# Reshaping a nanobody against the RNA polymerase omega subunit

Our target is the omega subunit of DNA-directed RNA polymerase from Verrucomicrobiota: MKNILVQDALKKIGTPQTLVNLVSKRVKQLGQGYAPLVHTNPRMTFMDIALQEITDGKLTFESLPIEPDLERPGSQTGLA

Our starting binder is a nanobody of 112 residues: EVQLVESGGGLVQAGGSLRLSCVASGIGANVDNMAWYRQPPGNERDWVATILHDVTLYADSVKGRFTVSRDNAKNTLYLQMNSLEPEDTATYYCWDLDSGIWGQGTLVTVSS

Folding the sequences together gives this model.
Amino acid sequence: MKNILVQDALKKIGTPQTLVNLVSKRVKQLGQGYAPLVHTNPRMTFMDIALQEITDGKLTFESLPIEPDLERPGSQTGLA
Amino acid sequence: EVQLVESGGGLVQAGGSLRLSCVASGIGANVDNMAWYRQPPGNERDWVATILHDVTLYADSVKGRFTVSRDNAKNTLYLQMNSLEPEDTATYYCWDLDSGIWGQGTLVTVSS
Repeated sequence: MKNILVQDALKKIGTPQTLVNLVSKRVKQLGQGYAPLVHTNPRMTFMDIALQEITDGKLTFESLPIEPDLERPGSQTGLA
Repeated sequence: EVQLVESGGGLVQAGGSLRLSCVASGIGANVDNMAWYRQPPGNERDWVATILHDVTLYADSVKGRFTVSRDNAKNTLYLQMNSLEPEDTATYYCWDLDSGIWGQGTLVTVSS
């Protein structure tokens, strides 16, 4: 059960080290009182919540660049 | 508050094996979601392996040689290191992902 959740989160993130970094940050945030982004129950630990959030697409490694930069070379001048 | 103490480090010849232990203590301590990191001399701390519940994950450099396991009854995390190479020389740290606490480290030296 929880092992499936870890595997699903890994598939979503793509690399083990990125997964570890993301869950550790999110668990810390949840412990500081940040609101969960998924439905929770009393049996879930902060790690369970973080893994569910990743699996549900609520948390991502969103810093990855988007390929279209080469298509619009002028966009950086117009919007900066 | 959680405390982690690593042990089992030492000097070993290349090709040898060592088993590291990390004992978690304190109120609420457990070893469900744990990681091993290592810091080679003069370098930054690198991720080695992680266990999340029963799923184990390994850095490519140690895959097939290192095995992480735990004993929940003893609140102890293990790292079995086989086929050791001089490049594995580092201080090894356990890290509790739930609390964010690091152990103080245990030195592993692999001689040629």

The site is almost entirely helical. It takes in the target's N-terminal residues, including Lys2, Asn3, Val6 and Gln7, a stretch from Pro16 to Lys28, and a patch running from the loop residue Thr45 to Leu51. At the outset, the nanobody's CDR2 lies against the N-terminal residues, its framework Trp47 covers the target's Pro16, Gln17 and Val20, and its CDR3 reaches the target's Ser24 and Met47.

Every structure and binding effect here is computed, not measured. Residues are numbered sequentially along each chain, without an antibody numbering scheme. We compare each mutant with the best design so far, which we call the template.

## H53W

We begin in CDR2 with H53W, and computed binding goes up. The binder's His53 touches only Lys2 of the target. Tryptophan keeps that contact and extends to the target's Val6, Met47, Asp48 and Leu51. The nanobody shifts, and its Asp54 gives up a backbone hydrogen bond to the target's Asn3. Presumably the larger ring covers enough nonpolar surface to outweigh that loss. Trp53 enters the template.

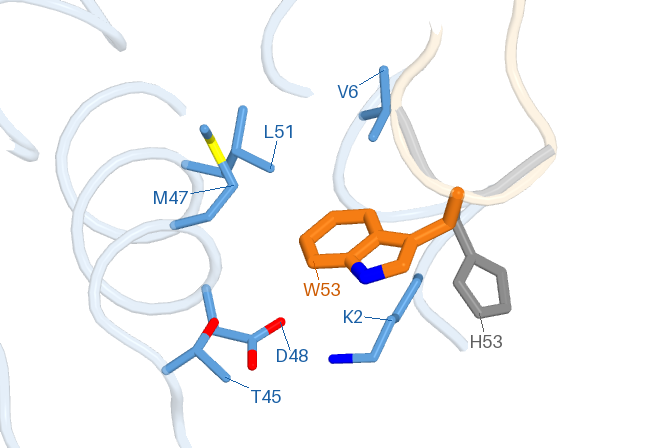
H53W near target Lys2, Val6, Met47, Asp48 and Leu51, with the old binder laid onto the new pose, the old side chain gray, the new one orange and target residues blue. In every panel, a dashed line is a polar contact in that particular model; some don't hold up in repeat predictions, and the text doesn't count them.

## W95Y

In CDR3, W95Y is predicted to strengthen binding. Trp95 rests against the target's Ser24, whereas tyrosine makes a hydrogen bond to it, a natural pairing of hydroxyl groups. The pose moves too: the binder's Leu97 now reaches that serine, and its Trp53 leaves the target's Asp48. The benefit could come from the bond, the new seating or both. We carry Tyr95 forward.

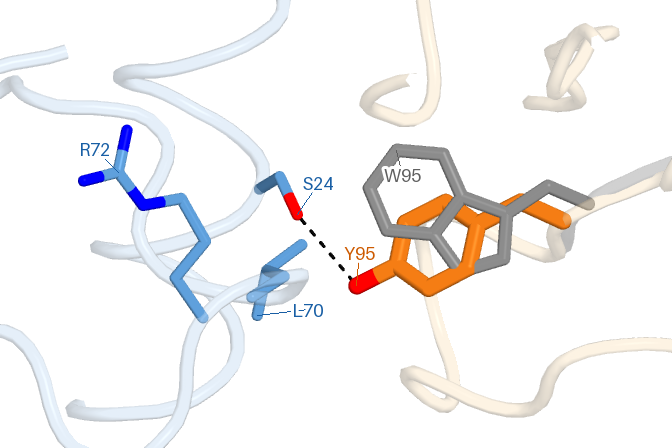
W95Y, shown with target Ser24, Leu70 and Arg72.

## L97F and D98F

The mutant combining L97F and D98F comes out far behind in the prediction. In the template, CDR3's Leu97 lies against the target's Ser24 and Met47, while its neighbor Asp98 only grazes the target's Val27 and Met47. The mutant has no reliable placement, so we have no new contacts to read. Adjacent phenyl rings may crowd this surface, but we cannot assign the loss to either one. The template stays.

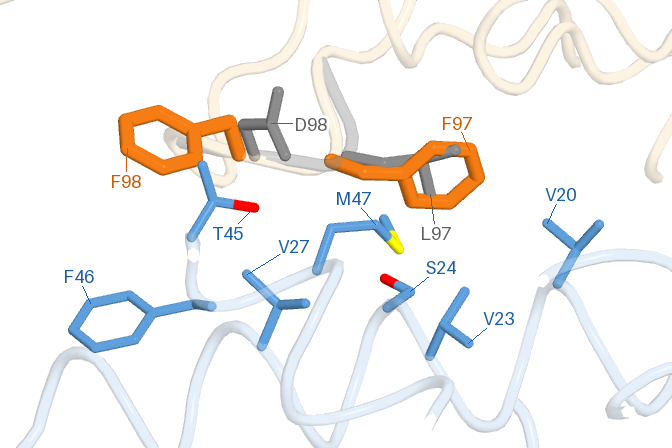
L97F and D98F laid onto the template's pose, near target Val20, Val23, Ser24, Val27, Phe46 and Met47.

## W53Y and D98L

With W53Y and D98L together, predicted affinity increases. The binder's Tyr53 keeps tryptophan's contacts with the target's Lys2 and Met47, lets go of Val6 and Leu51, and forms hydrogen bonds to Thr45 and Asp48. In CDR3, Leu98 settles against the target's Phe46 and Met47, nonpolar partners that should suit leucine better than a charged aspartate.

As the pose adjusts, the binder's Asp54 regains its backbone hydrogen bond to the target's Asn3, along with side-chain bonding and packing. Each substitution has a plausible case, and this comparison cannot divide the credit. Both join the template.

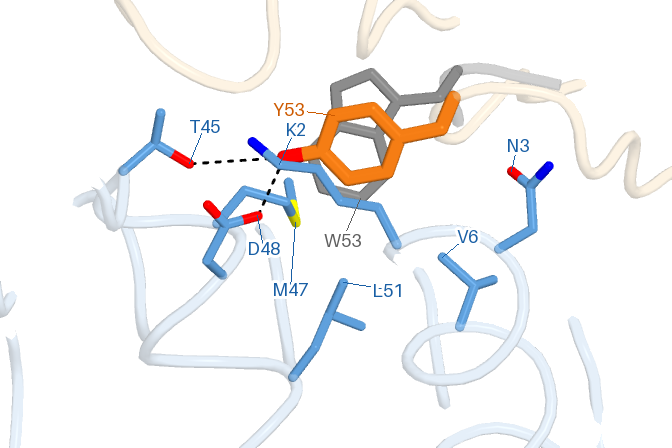
W53Y among target Lys2, Asn3, Thr45, Met47 and Asp48.

## Y53A

Y53A is predicted to weaken binding greatly. Alanine has neither the ring that meets the target's Lys2 and Met47 nor the hydroxyl that bonds to its Thr45 and Asp48, and the nanobody can no longer be placed with confidence. Since nothing else changes, we can infer that this side chain helps anchor the interface. We keep Tyr53.

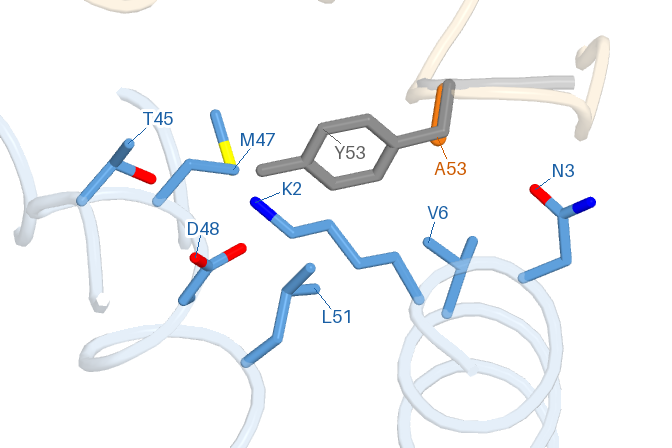
Y53A laid onto the template's pose, beside target Lys2, Thr45, Met47 and Asp48.

## L97F

Now we take L97F alone, and it comes out ahead in the prediction. Like leucine, the binder's Phe97 contacts the target's Ser24 and Met47, but it also reaches Val20 and Val23. The broader ring probably fills this nonpolar stretch of helix more completely.

Think back to its pairing with D98F. Suspicion now falls on Phe98, or on having the rings side by side, although binder position 53 has also changed in the meantime. Phe97 becomes part of the template.

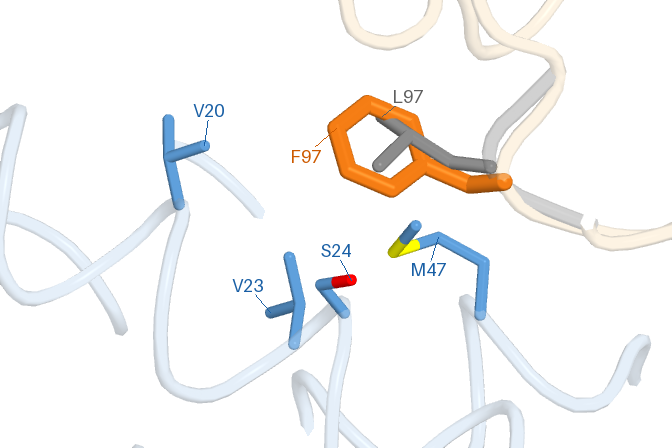
L97F with target Val20, Val23, Ser24 and Met47.

## Y53N and Y95D

When Y53N is paired with Y95D, computed binding goes down sharply. The binder's Asn53 still touches the target's Lys2, but it bonds to Asn3 in place of Thr45 and Asp48. The binder's Tyr95 by now only brushes the target's Ser24 and Lys28, and aspartate there finds no lasting partner.

The pose shifts, costing the binder's Asp54 its packing against target Asn3, and the binder's Phe97 its contact with target Val20. A new hydrogen bond evidently need not make up for what is lost. Neither substitution is kept.

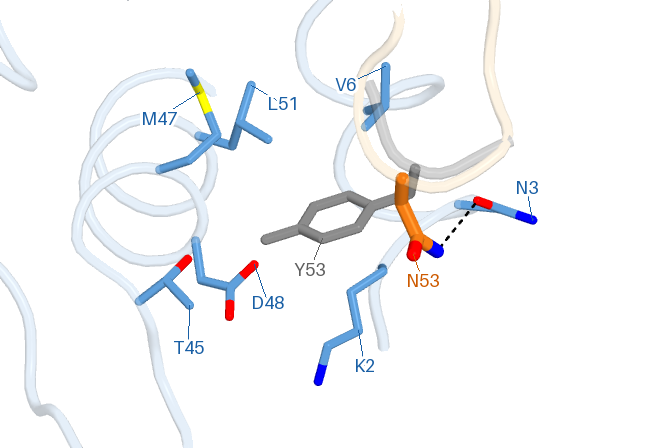
Y53N with target Lys2, Asn3, Thr45 and Asp48.

## Y53A and F97W

Together, Y53A and F97W are predicted to diminish binding severely. The binder loses the tyrosine that bonds to the target's Thr45 and Asp48, and a bulkier ring replaces the one lying on the target's Val20, Val23, Ser24 and Met47. No dependable pose emerges. Y53A already does this alone, so we learn only that Trp97 fails to rescue it. The template is unchanged.

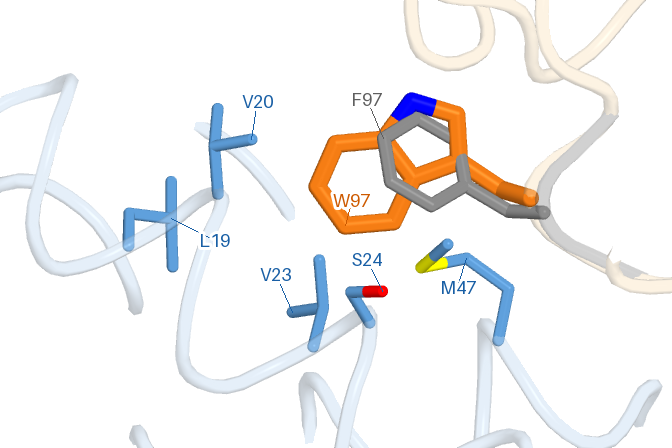
F97W laid onto the template's pose, near target Leu19, Val20, Val23, Ser24 and Met47.

## Y53G

With Y53G, predicted affinity decreases steeply. Glycine leaves no side chain to meet the target's Lys2, Thr45 or Asp48, and the nanobody's position becomes uncertain. It may also loosen CDR2, although the alanine result suggests that losing the tyrosine is explanation enough. We stay with the template.

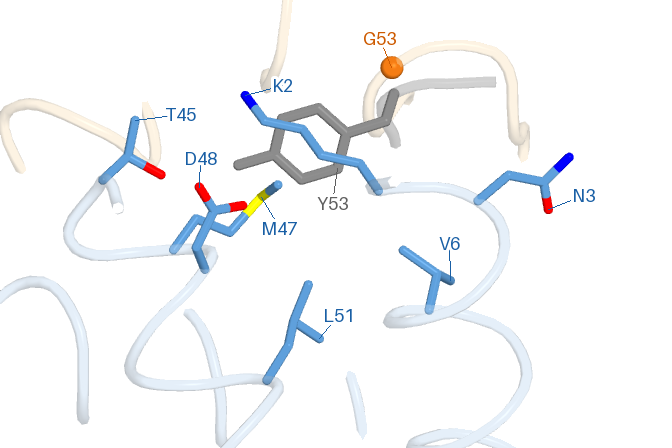
Y53G beside target Lys2, Thr45, Met47 and Asp48.

## N33E and Y53H

N33E with Y53H comes out a long way behind in the prediction. In the template, Asn33 of CDR1 leans on the target's Met47, next to where the binder's Tyr53 bonds to the target's Thr45 and Asp48. The mutant gives no trustworthy pose. Glutamate may put an unwelcome charge beside the methionine, and histidine is probably too short to reproduce tyrosine's bonds. We cannot separate these effects, and we keep neither substitution.

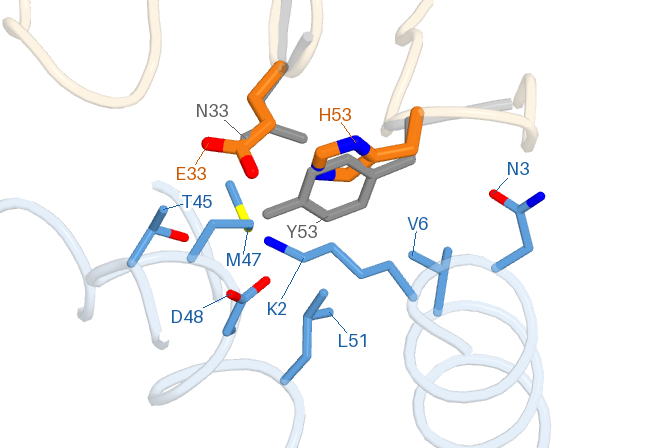
N33E and Y53H laid onto the template's pose, with target Lys2, Thr45, Met47 and Asp48.

## L52I and Y53F

For L52I with Y53F, computed binding goes down by a wide margin. The binder's Ile52 meets the target's Val6 and Met47, just as leucine does. Its Phe53 lies against the target's Lys2, Val6 and Met47, but cannot hydrogen-bond to Thr45 or Asp48. The binder's Asp54 also loses its side-chain bond and packing with the target's Asn3. The contacts point toward the missing hydroxyl, though isoleucine's different branching could contribute. The template stands.

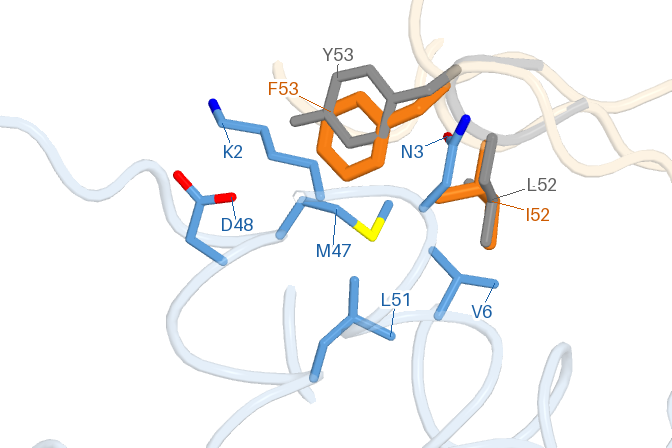
L52I and Y53F near target Lys2, Asn3, Val6 and Met47, with the old binder laid onto the new pose.

## V55H

Further along CDR2, V55H is predicted to weaken binding markedly. Val55 nestles against Asn3, Val6 and Gln7 on the target's first helix, and histidine retains only the contact with Val6. A compact, branched side chain seems to fit here better than a flat, polar ring, so a larger residue can end up touching less. Val55 stays.

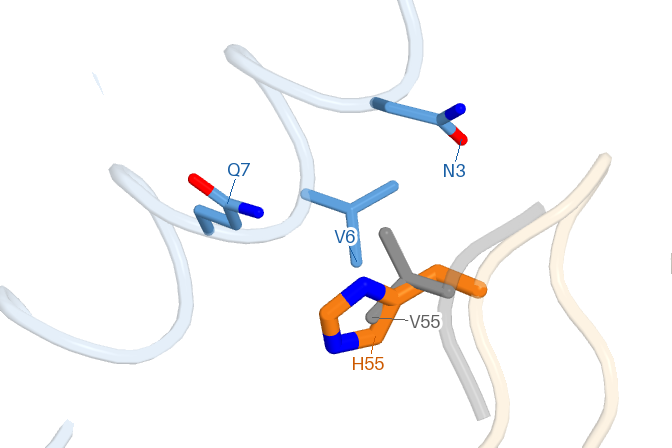
V55H with target Asn3, Val6 and Gln7.

## Y53E and D54H

Combine Y53E with D54H, and predicted affinity decreases greatly. These substitutions replace the binder side chains that hydrogen-bond to the target's Thr45, Asp48 and Asn3, and the mutant finds no convincing placement. Glutamate might be repelled by the target's Asp48, while histidine might fit poorly against its Asn3, but both ideas are conjecture. We set this pair aside.

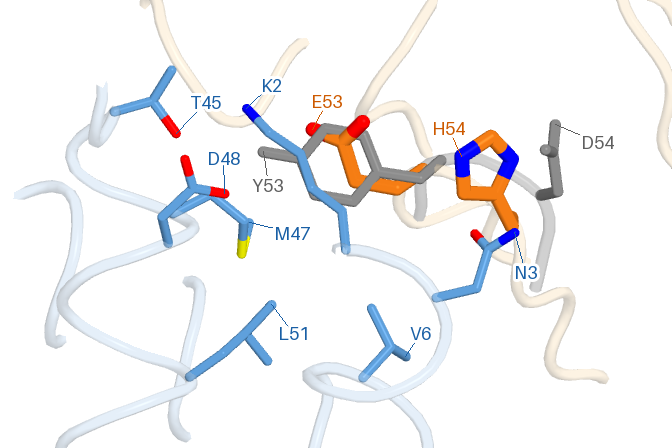
Y53E and D54H laid onto the template's pose, near target Lys2, Asn3, Thr45 and Asp48.

## L98Y

Back in CDR3, L98Y comes out behind in the prediction. The template's Leu98 rests on the target's Met47, whereas tyrosine holds no consistent contact. The binder's Tyr95 recovers its hydrogen bond to the target's Ser24, but that does not offset the change. The long, rigid ring is probably harder to seat against the methionine, and we retain Leu98.

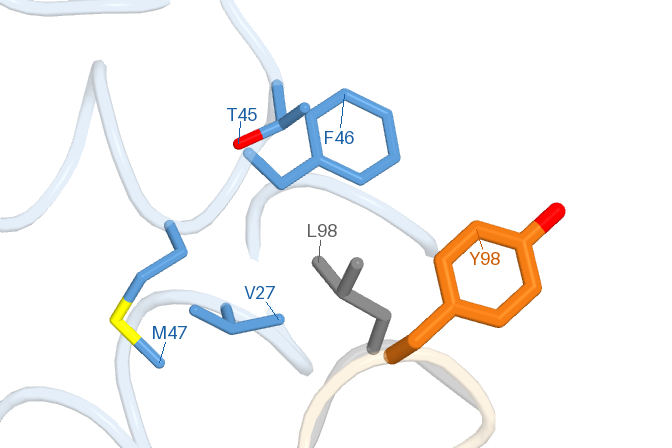
L98Y beside target Val27, Thr45, Phe46 and Met47.

## L57N

L57N is predicted to diminish binding substantially. Leu57, in CDR2, sits against the target's Pro16, a residue also covered by the binder's Trp47. With asparagine, the complex has no well-defined arrangement. The side chains are similar in size, so the likely trouble is a polar amide facing proline's nonpolar ring. Leu57 remains in the template.

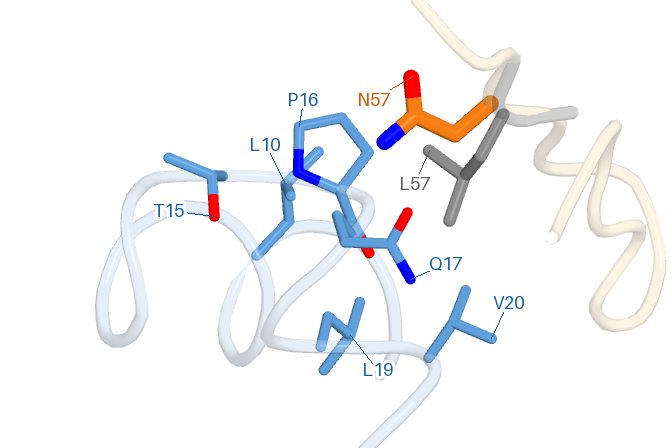
L57N laid onto the template's pose, near target Leu10, Pro16, Gln17 and Val20.

## Y53F

With Y53F by itself, computed binding goes down a long way. The ring still touches the target's Lys2 and adds Val6 and Met47, but the hydrogen bonds to Thr45 and Asp48 disappear. Elsewhere, the binder's Phe97 slips off target Val23, while its Tyr95 bonds to target Ser24.

Notice that the only chemical difference is the hydroxyl. This is strong support for the inference that its bonds matter, and it shows that Y53F needs no help from L52I to cause a large predicted loss. We keep tyrosine.

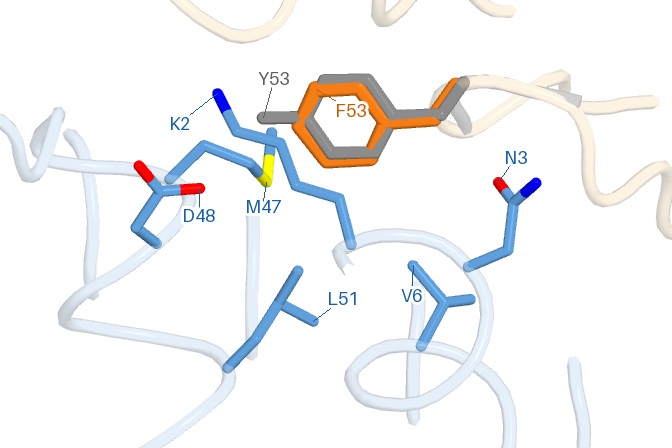
Y53F near target Lys2, Val6, Met47 and Asp48, with the old binder laid onto the new pose.

## Y53I and L98M

The mutant carrying Y53I and L98M comes out far behind in the prediction. The binder's Ile53 touches the target's Lys2 but offers nothing polar to Thr45 or Asp48. Its Met98 contacts the target's Phe46 instead of Met47. The binder's Asp54 loses side-chain bonding and packing with target Asn3, while its Tyr95 gains the bond to target Ser24. Losing Tyr53 could explain the result, which leaves methionine's own effect unknown. Neither substitution goes forward.

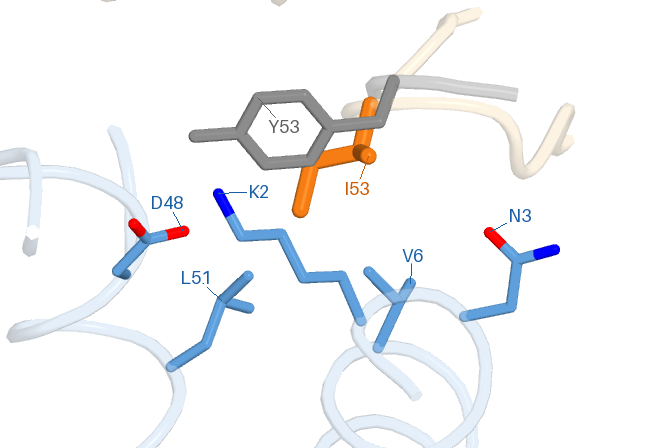
Y53I near target Lys2, Asn3, Val6 and Asp48, with the old binder laid onto the new pose.

## Y53H and V55E

Y53H plus V55E is predicted to weaken binding drastically. The binder gives up the tyrosine that bonds to the target's Thr45 and Asp48, and puts a charge where valine fits against the target's Asn3, Val6 and Gln7. The resulting pose is too uncertain to interpret. Both positions have proved sensitive on their own, so either substitution could be responsible. The template holds.

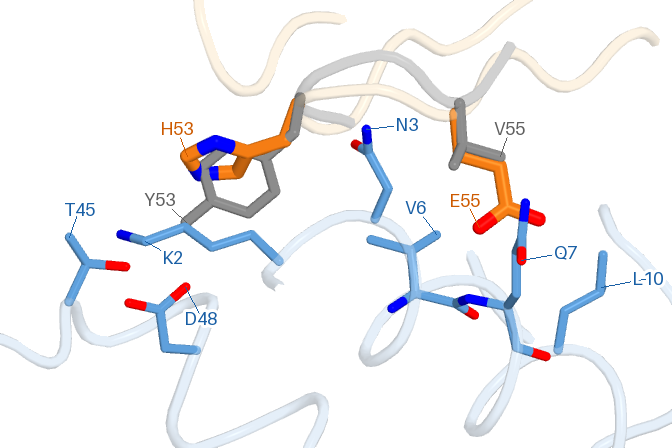
Y53H and V55E laid onto the template's pose, with target Asn3, Val6, Gln7, Thr45 and Asp48.

## The design with H53Y, W95Y, L97F and D98L

Our best design carries these four substitutions. It comes out far ahead of the starting nanobody in the prediction, and its interface is modelled with confidence.

Here is its sequence: EVQLVESGGGLVQAGGSLRLSCVASGIGANVDNMAWYRQPPGNERDWVATILYDVTLYADSVKGRFTVSRDNAKNTLYLQMNSLEPEDTATYYCYDFLSGIWGQGTLVTVSS

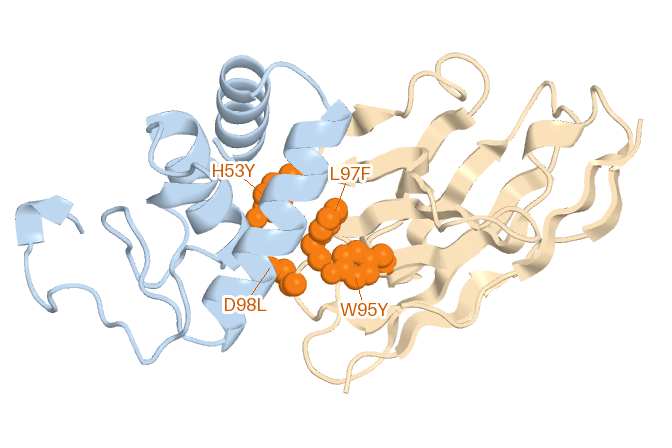
The whole final complex, with the target pale blue, the binder pale orange and the side chains from H53Y, W95Y, L97F and D98L as orange spheres.

So what does this target want? In CDR2, the predictions favor tyrosine at position 53, with its ring against the target's Lys2 and its hydroxyl bonded to Thr45 and Asp48. They also favor a compact valine at 55 against the target's first helix and a nonpolar leucine at 57 against its Pro16. The binder's Asp54 bonds to the target's Asn3, and the binder's Asn33, Trp47, Thr50 and Leu52 supply further packing, though none of these is tested alone.

In CDR3, the predictions favor phenylalanine at 97, spanning the target's Val20, Val23, Ser24 and Met47, and leucine over tyrosine at 98, beside that methionine. Tyrosine is preferred to tryptophan at 95, although its hydrogen bond comes and goes.

The changes to avoid, by these predictions, are removing the hydroxyl or ring at binder position 53, putting histidine at 55 or asparagine at 57, and placing an aromatic ring at 98 next to Phe97.